Substitutions in a Minibinder Against AhpD

A cysteine, surrounded by methionine, tyrosine and histidine side chains, marked the binding site on the target, alkyl hydroperoxide reductase AhpD from Rhodopseudomonas palustris. Nearby ran a loop bearing two arginines. A 72-residue minibinder met this loop with its first helix, while its second helix spanned both regions. All structures described here, and every gain, loss or tie, were computed rather than measured.

Target sequence: MTIEVLKERIPDFAKDVRLNLSSMASDETLGEQTKYGLLVATAIATRNVEVIAAIEAEAAGKLSPAALGAAKSAAAIMAMNNVYYRFVHLASNKDYATMPARLRMNVIANPGVDKADFELWSLAVSAINGCGMCIDSHEKVLLQAGVSTAAIQTAVRFAAIMQSVAVSIEAGAASLAVAAE

Starting binder, the first lead: RKSIEEELELIFRAAFEDMEEFLREDLEELEEEGEGDNIEAVLEVVRDAFNTFLPQLRYKLSDAFYRRRREQ

A model of the two together, with the target as the first chain:
């Protein structure tokens, strides 16, 4: 399954999403590893198995095993940190901010790929999961590494598109299931 | 309300406490595996603990900065 097959799964009520997915698929403004790691990480963050399968198939042959693993790790570790640090940020009791977290996150310091790529993928996943503090943390590292705001904006645009694709497919499937009953 | 100096001290201590606990856990596991005399395995444990300490500290500092910006 590839992006072209995924486009066929998007119902007509989400035509804008289908068009945005086409634009993302043809966008060459990011490097190959950067783009396809970003697609894999954000697809996983949607939690939609159909989207994940299609994107991994599209990324096949474009990512080394190390880069594929790092993209999966970014999604996994941000799932943890986006929950925990959003909690710390949102809780009125600020004691939590100064308590030991007891969470391991070795991969953030040693991702096995270009660190800027891992940080960009982590920022995009953090955008999907809605952790503003996490976004700011990753953005600071990215800007210091010389990554442009245009590239960061593109990564977030891809995350937004990926999430909308997953929602559109699921909304279409739910309507068909109810109608068949 | 804590001063910025007090908050920074607590943040550093919290991240360091995690590093110490992870070191203890991993060194105890190395001993249970019969690898307690393996210097390279020990150094790997130390490296992993430090590699967690740095991003933990970064996240805590980012949270403190984010909160104080909103308070202005």
């Amino acid at each position: 399954m590839t992006i072209e097959v995924l486009k066929e799964r998007i119902p007509d009520f989400a035509k804008d999403v289908r068009l945005n997915l086409s634009s993302m698929a043809s966008d060459e403004t990011l490097g190959e590893q950067t783009k396809y790691g970003l697609l894999v990480a954000t697809a996983i963050a949607t939690r939609n198995v159909e989207v994940i399968a299609a994107i991994e198939a599209e990324a096949a042959g474009k990512l080394s095993p190390a880069a594929l693993g790092a993209a999966k790790s970014a999604a996994a570790i941000m799932a943890m940190n986006n929950v925990y640090y959003r909690f710390v940020h949102l809780a009125s009791n600020k004691d939590y901010a100064t308590m030991p977290a007891r969470l391991r996150m070795n991969v953030i310091a040693n991702p096995g790929v270009d660190k800027a790529d891992f940080e960009l993928w982590s920022l995009a996943v953090s955008a999907i999961n809605g952790c503003g503090m996490c976004i700011d943390s990753h953005e600071k590292v990215l800007l210091q590494a010389g990554v442009s705001t245009a590239a960061i904006q593109t990564a977030v645009r891809f995350a937004a598109i990926m999430q909308s694709v997953a929602v559109s497919i699921e909304a279409g499937a739910a309507s068909l299931a109810v109608a068949a009953e | 309300r804590k001063s910025i100096e007090e908050e920074l001290e607590l943040i550093f201590r919290a991240a360091f406490e995690d590093m110490e606990e992870f070191l203890r856990e991993d060194l105890e596991e190395l001993e249970e595996e019969g690898e307690g005399d393996n210097i390279e395995a020990v150094l790997e444990v130390v490296r992993d603990a430090f590699n967690t300490f740095l991003p933990q500290l970064r996240y805590k500092l980012s949270d403190a900065f984010y909160r104080r910006r909103r308070e202005q």

1. Variant E17Q/T52Q altered binder E17, which touched target P100 and paired with R102, and binder T52, which touched target R104 and hydrogen-bonded to the M105 and N106 backbone. The prediction placed it below the current lead. Q17 lost the salt bridge, and Q52 kept only the bond to M105. Either loss could have contributed, and neither substitution was retained.

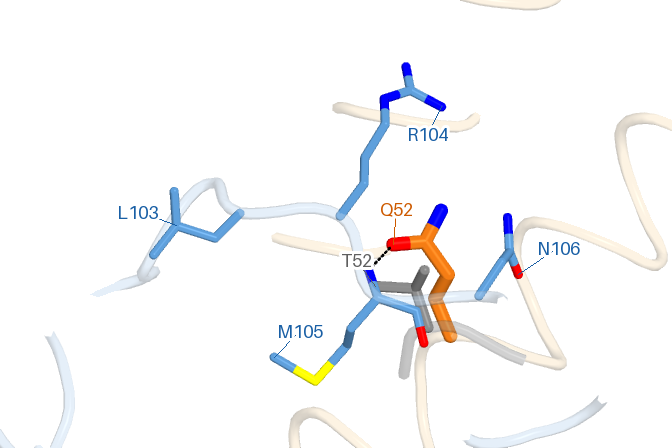
Binder T52Q, with the old side chain gray and the new one orange, beside target L103, R104, M105 and N106 in blue. Each close-up shows one of several predicted models, with close polar atoms joined by dashes; the discussion ignores those that don't recur across predictions.

2. F50Q/D63N changed binder F50, which had no persistent target contact, and D63, which rested on target M133. In sum, this was a predicted setback, and the pair was dropped. Q50 remained out of contact and N63 still met M133, so the local contacts offered no explanation, although binder E17 and T52 lost interactions with the target loop.

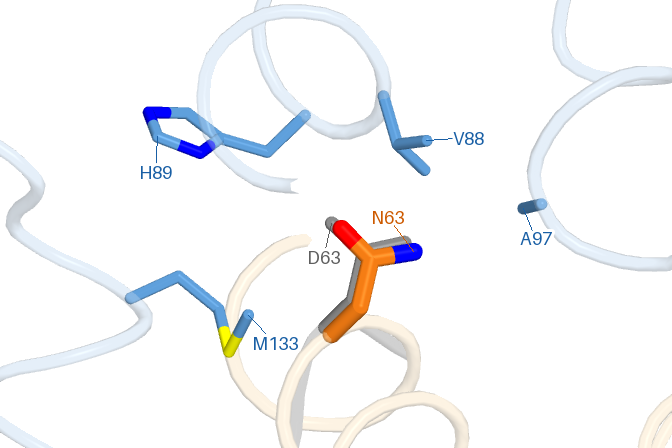
Binder D63N among target V88, H89, A97 and M133.

3. K2H/Y59F replaced binder K2, which grazed target D95, and binder Y59, which nestled among target N81, Y85, M133, C134 and H138 and hydrogen-bonded to the last. Set against the current lead, its modelled binding was about the same, and the lead stood. H2 made no lasting contact, while F59 lay against target M78, N81, Y85 and C134. The tyrosine's hydrogen bond therefore seemed dispensable.

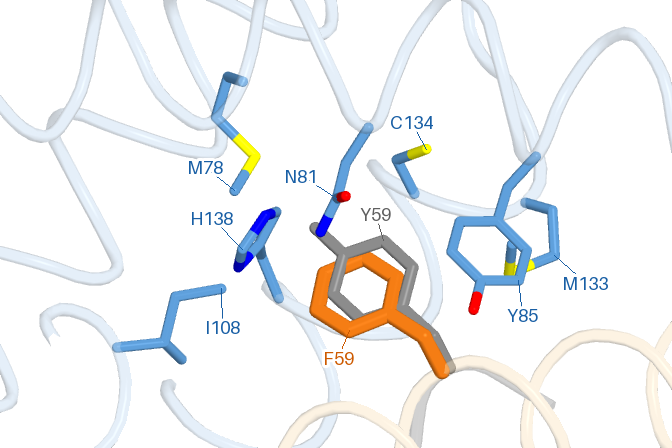
Binder Y59F with target M78, N81, Y85, C134 and H138.

4. K60W/R67W exchanged binder K60, a hydrogen-bond donor to the target M99 backbone, and binder R67, which lay against the similarly charged target K94. The computed effect was reduced engagement, so the variant was discarded. W60 contacted target Y84, Y85, V88, Y96 and A97, and W67 met H89 and K94, but binder Q56 and S62 lost hydrogen bonds. The bulky rings may have gained their packing by shifting the helix.

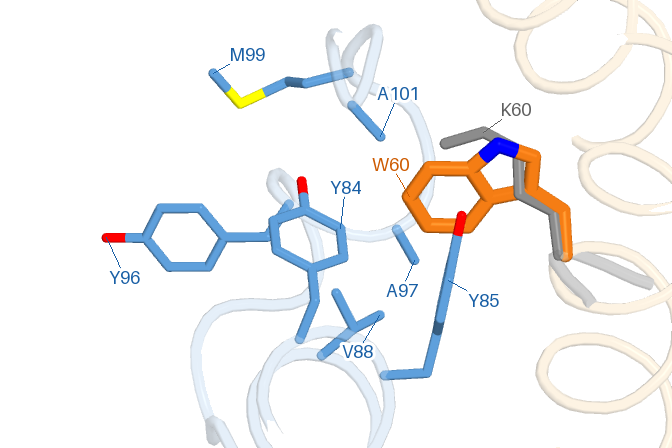
Binder K60W near target Y84, Y85, V88, Y96, A97 and M99.

5. D18H/N51L altered binder D18, which touched target P100 and hydrogen-bonded to the A101 and R102 backbone, and binder N51, which met target N106 and A109. Predicted affinity turned out far lower, and the lead was unchanged. The binder could not be placed reliably, leaving its new contacts unknown. A carboxylate suits consecutive backbone amides in a way histidine probably could not match, but N51L may have shared responsibility.

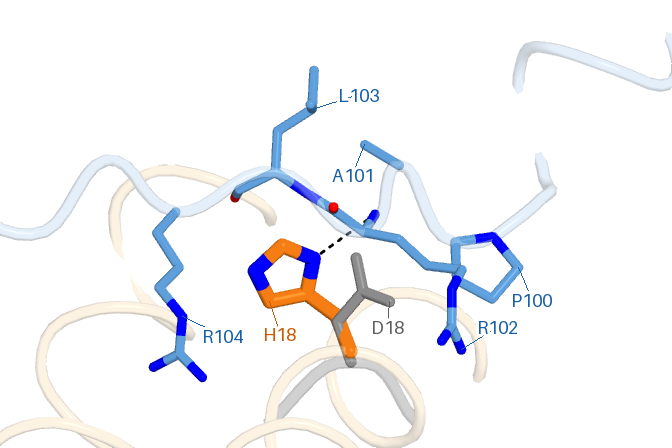
Binder D18H beside the target loop from P100 to R104.

6. Y59F/Y66L replaced two binder tyrosines, Y59 in the pocket around target C134 and Y66 against target H89 and D136. Carrying both substitutions, the binder was expected to attach more firmly, and it became the current lead. F59 contacted target Y85, C134 and H138, while L66 met H89 and M133. Since Y59F had been neutral alongside K2H, trading a charged neighbour for methionine at position 66 plausibly helped.

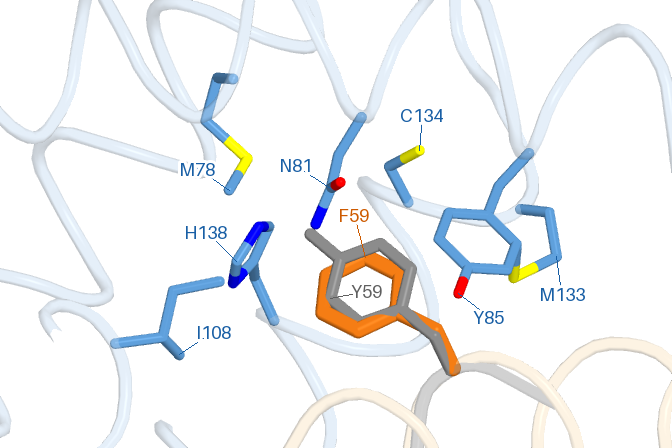
Binder Y59F with target Y85, I108, M133, C134 and H138.

7. Q56F/F59Y changed binder Q56, which hydrogen-bonded to the target L103 backbone and touched M105, and binder F59, seated against target Y85, C134 and H138. The calculation put it far below the current lead, which was kept. Y59 recovered its original contacts. F56 lay on L103 and M105 without a hydrogen bond, and binder T52 lost its hold on the loop, suggesting that the new ring disturbed the backbone pairing.

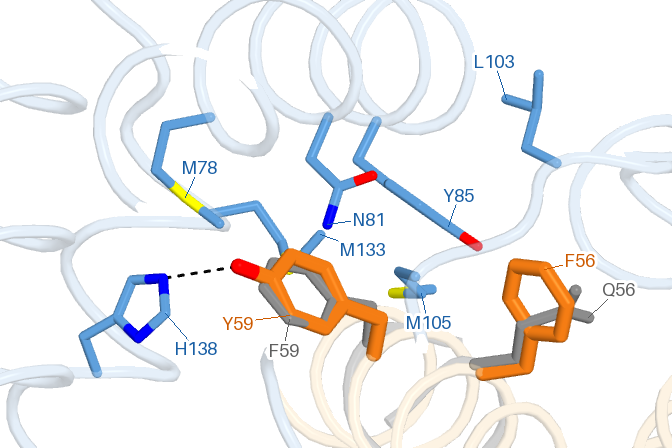
Binder F59Y and Q56F with target Y85, L103, M105 and H138.

8. E21D/S62D substituted binder E21, which only brushed target R102, and binder S62, which hydrogen-bonded to target S137. The overall prediction was an improvement, and both were carried forward. D21 formed a salt bridge with R102, while D62 kept the S137 bond and paired with target K140. Both acids complemented positive charges, a likely source of the gain, though their shares could not be separated.

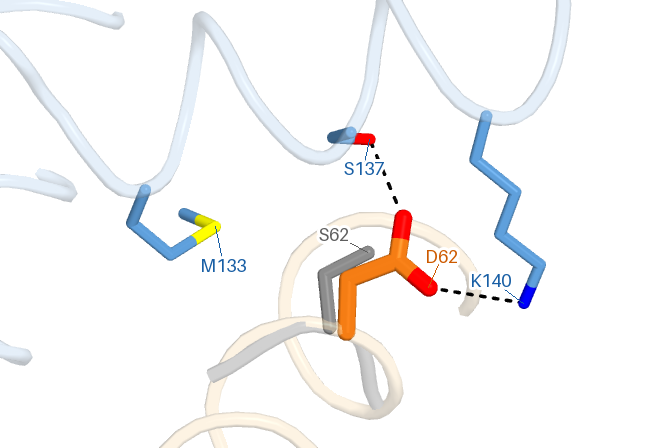
Binder S62D beside target M133, S137 and K140.

9. F16Y/F59Y added hydroxyls to binder F16, which lacked a stable target contact, and F59, then touching target Y85, M133 and C134. Compared with the current lead, its predicted binding was slightly inferior, and it was set aside. Y16 stayed out of contact. Y59 regained its bond to target H138, but binder T52, L66 and R67 each lost a packing contact. The bond perhaps did not repay the cost of burying a hydroxyl.

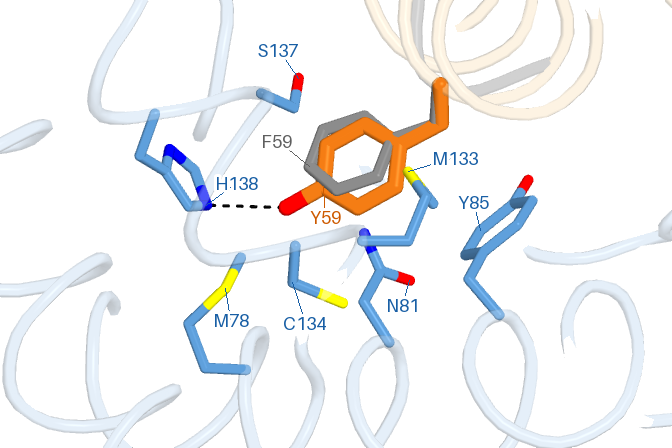
Binder F59Y among target N81, Y85, M133, C134 and H138.

10. E17S/F22A shortened binder E17, which met target P100 and paired with R102, and binder F22, which lay across target R102, L103 and R104. The modelled effect was weaker engagement, and neither was adopted. S17 kept only P100, A22 reached only R104, and binder T52 lost its backbone bonds. The ring had probably supported the loop, although the missing salt bridge may also have mattered.

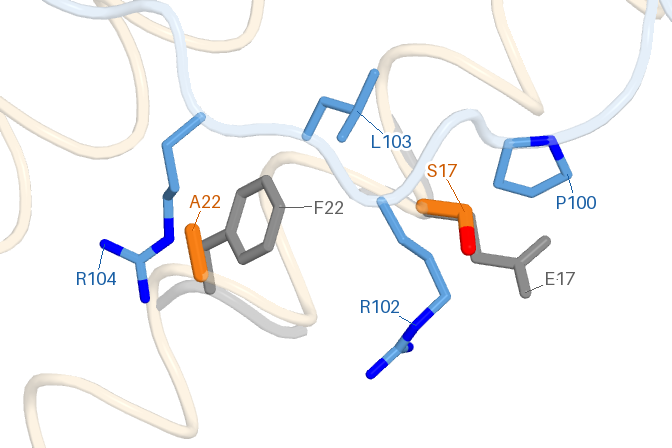
Binder F22A and E17S facing target P100, R102, L103 and R104.

11. P55A/R70E replaced binder P55, which rested on target M105 and I108, and binder R70, which hydrogen-bonded to target H89. Computed affinity came out higher, making this variant the current lead. Both new residues kept those contacts, and binder F59 now reached I108. The direct contacts thus explained little. Alanine may have relieved a proline distortion in the second helix, and glutamate may have better suited a target surface bearing K94.

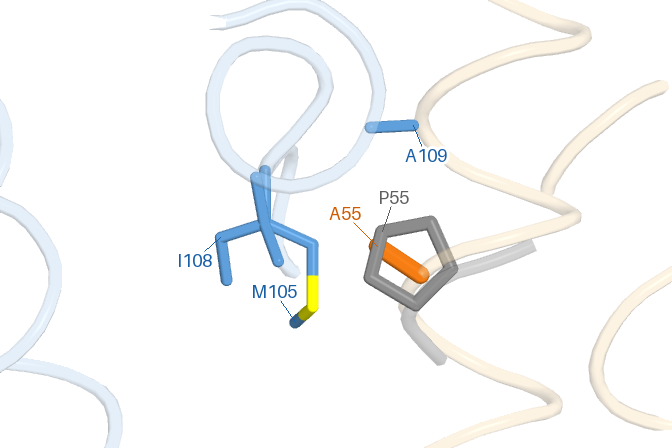
Binder P55A beside target M105, I108 and A109.

12. E17Q/L66F altered binder E17, by then touching only target P100, and binder L66, which contacted target H89 and M133. With this pair, the binder was predicted to hold about as firmly, and the lead remained. Q17 still met P100, while F66 lay against target M133, D136 and S137. Its packing may have offset the hydrogen bonds to H89 that binder D63 and E70 lost.

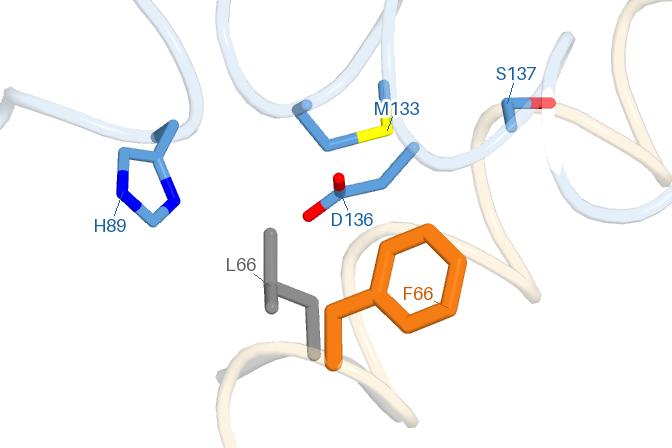
Binder L66F with target H89, M133, D136 and S137.

13. D48Q/D62H removed two binder acids, D48 against target N106 and D62, which bonded to target S137 and paired with K140. Modelling ranked it below the current lead, and it was dropped. Q48 still touched N106. H62 hydrogen-bonded to target D136 and the S137 backbone but lacked the salt bridge, suggesting that charge mattered more there than added contacts.

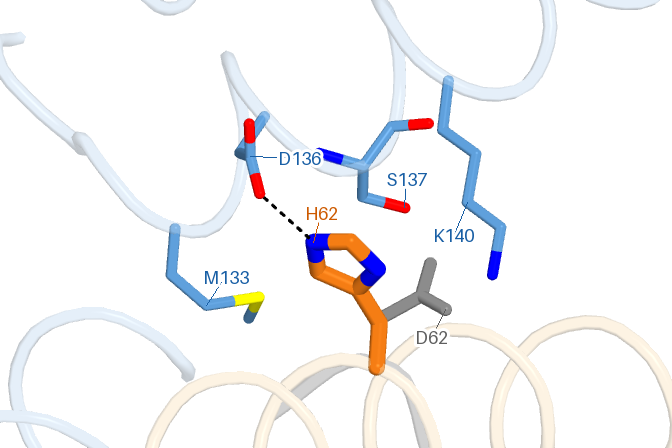
Binder D62H near target M133, D136, S137 and K140.

14. T52I/R58T changed binder T52, which hydrogen-bonded to the target M105 and N106 backbone, and binder R58, which sat near target K115, paired with E119 and bonded to S137 and H138. The result was a large predicted setback, and neither was kept. I52 touched target R104 and N106 without hydrogen bonds, and T58 scarcely reached S137. Removing two polar anchors together was the likely cause.

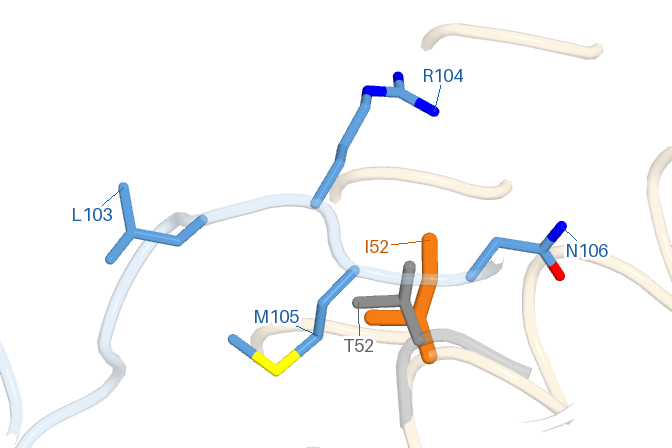
Binder T52I beside target L103, R104, M105 and N106.

The best design was variant 11, which carried E21D/P55A/Y59F/S62D/Y66L/R70E. It had a confidently modelled interface and was predicted to bind far better than the start.

Final sequence: RKSIEEELELIFRAAFEDMEDFLREDLEELEEEGEGDNIEAVLEVVRDAFNTFLAQLRFKLDDAFLRRREEQ

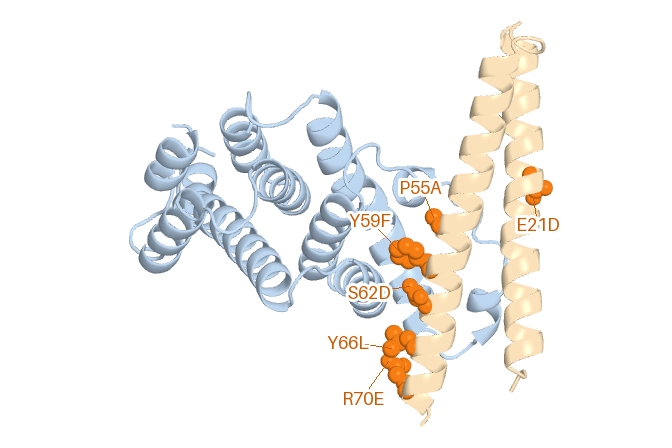
The final complex, with the target pale blue, the binder pale orange and the substituted side chains as orange spheres.

Because substitutions came in pairs, the preferences at single positions remained inferences. Along the target loop, the predictions favored acids at binder positions 21, 25 and 26 facing target R102 and R104, a large hydrophobic side chain at binder position 22, and backbone hydrogen bonds from binder D18, T52, Q56 and K60. Against the target helices, they favored binder R58 opposite target E119, binder D62 opposite target K140, and nonpolar residues at binder positions 59 and 66, with phenylalanine narrowly preferred at 59 and either leucine or phenylalanine accepted at 66. Binder A55 and E70 were favored together. The predictions disfavored shortening side chains that reached the target, removing salt bridges and replacing backbone-binding polar residues with bulky or nonpolar ones, even when the replacement added contacts.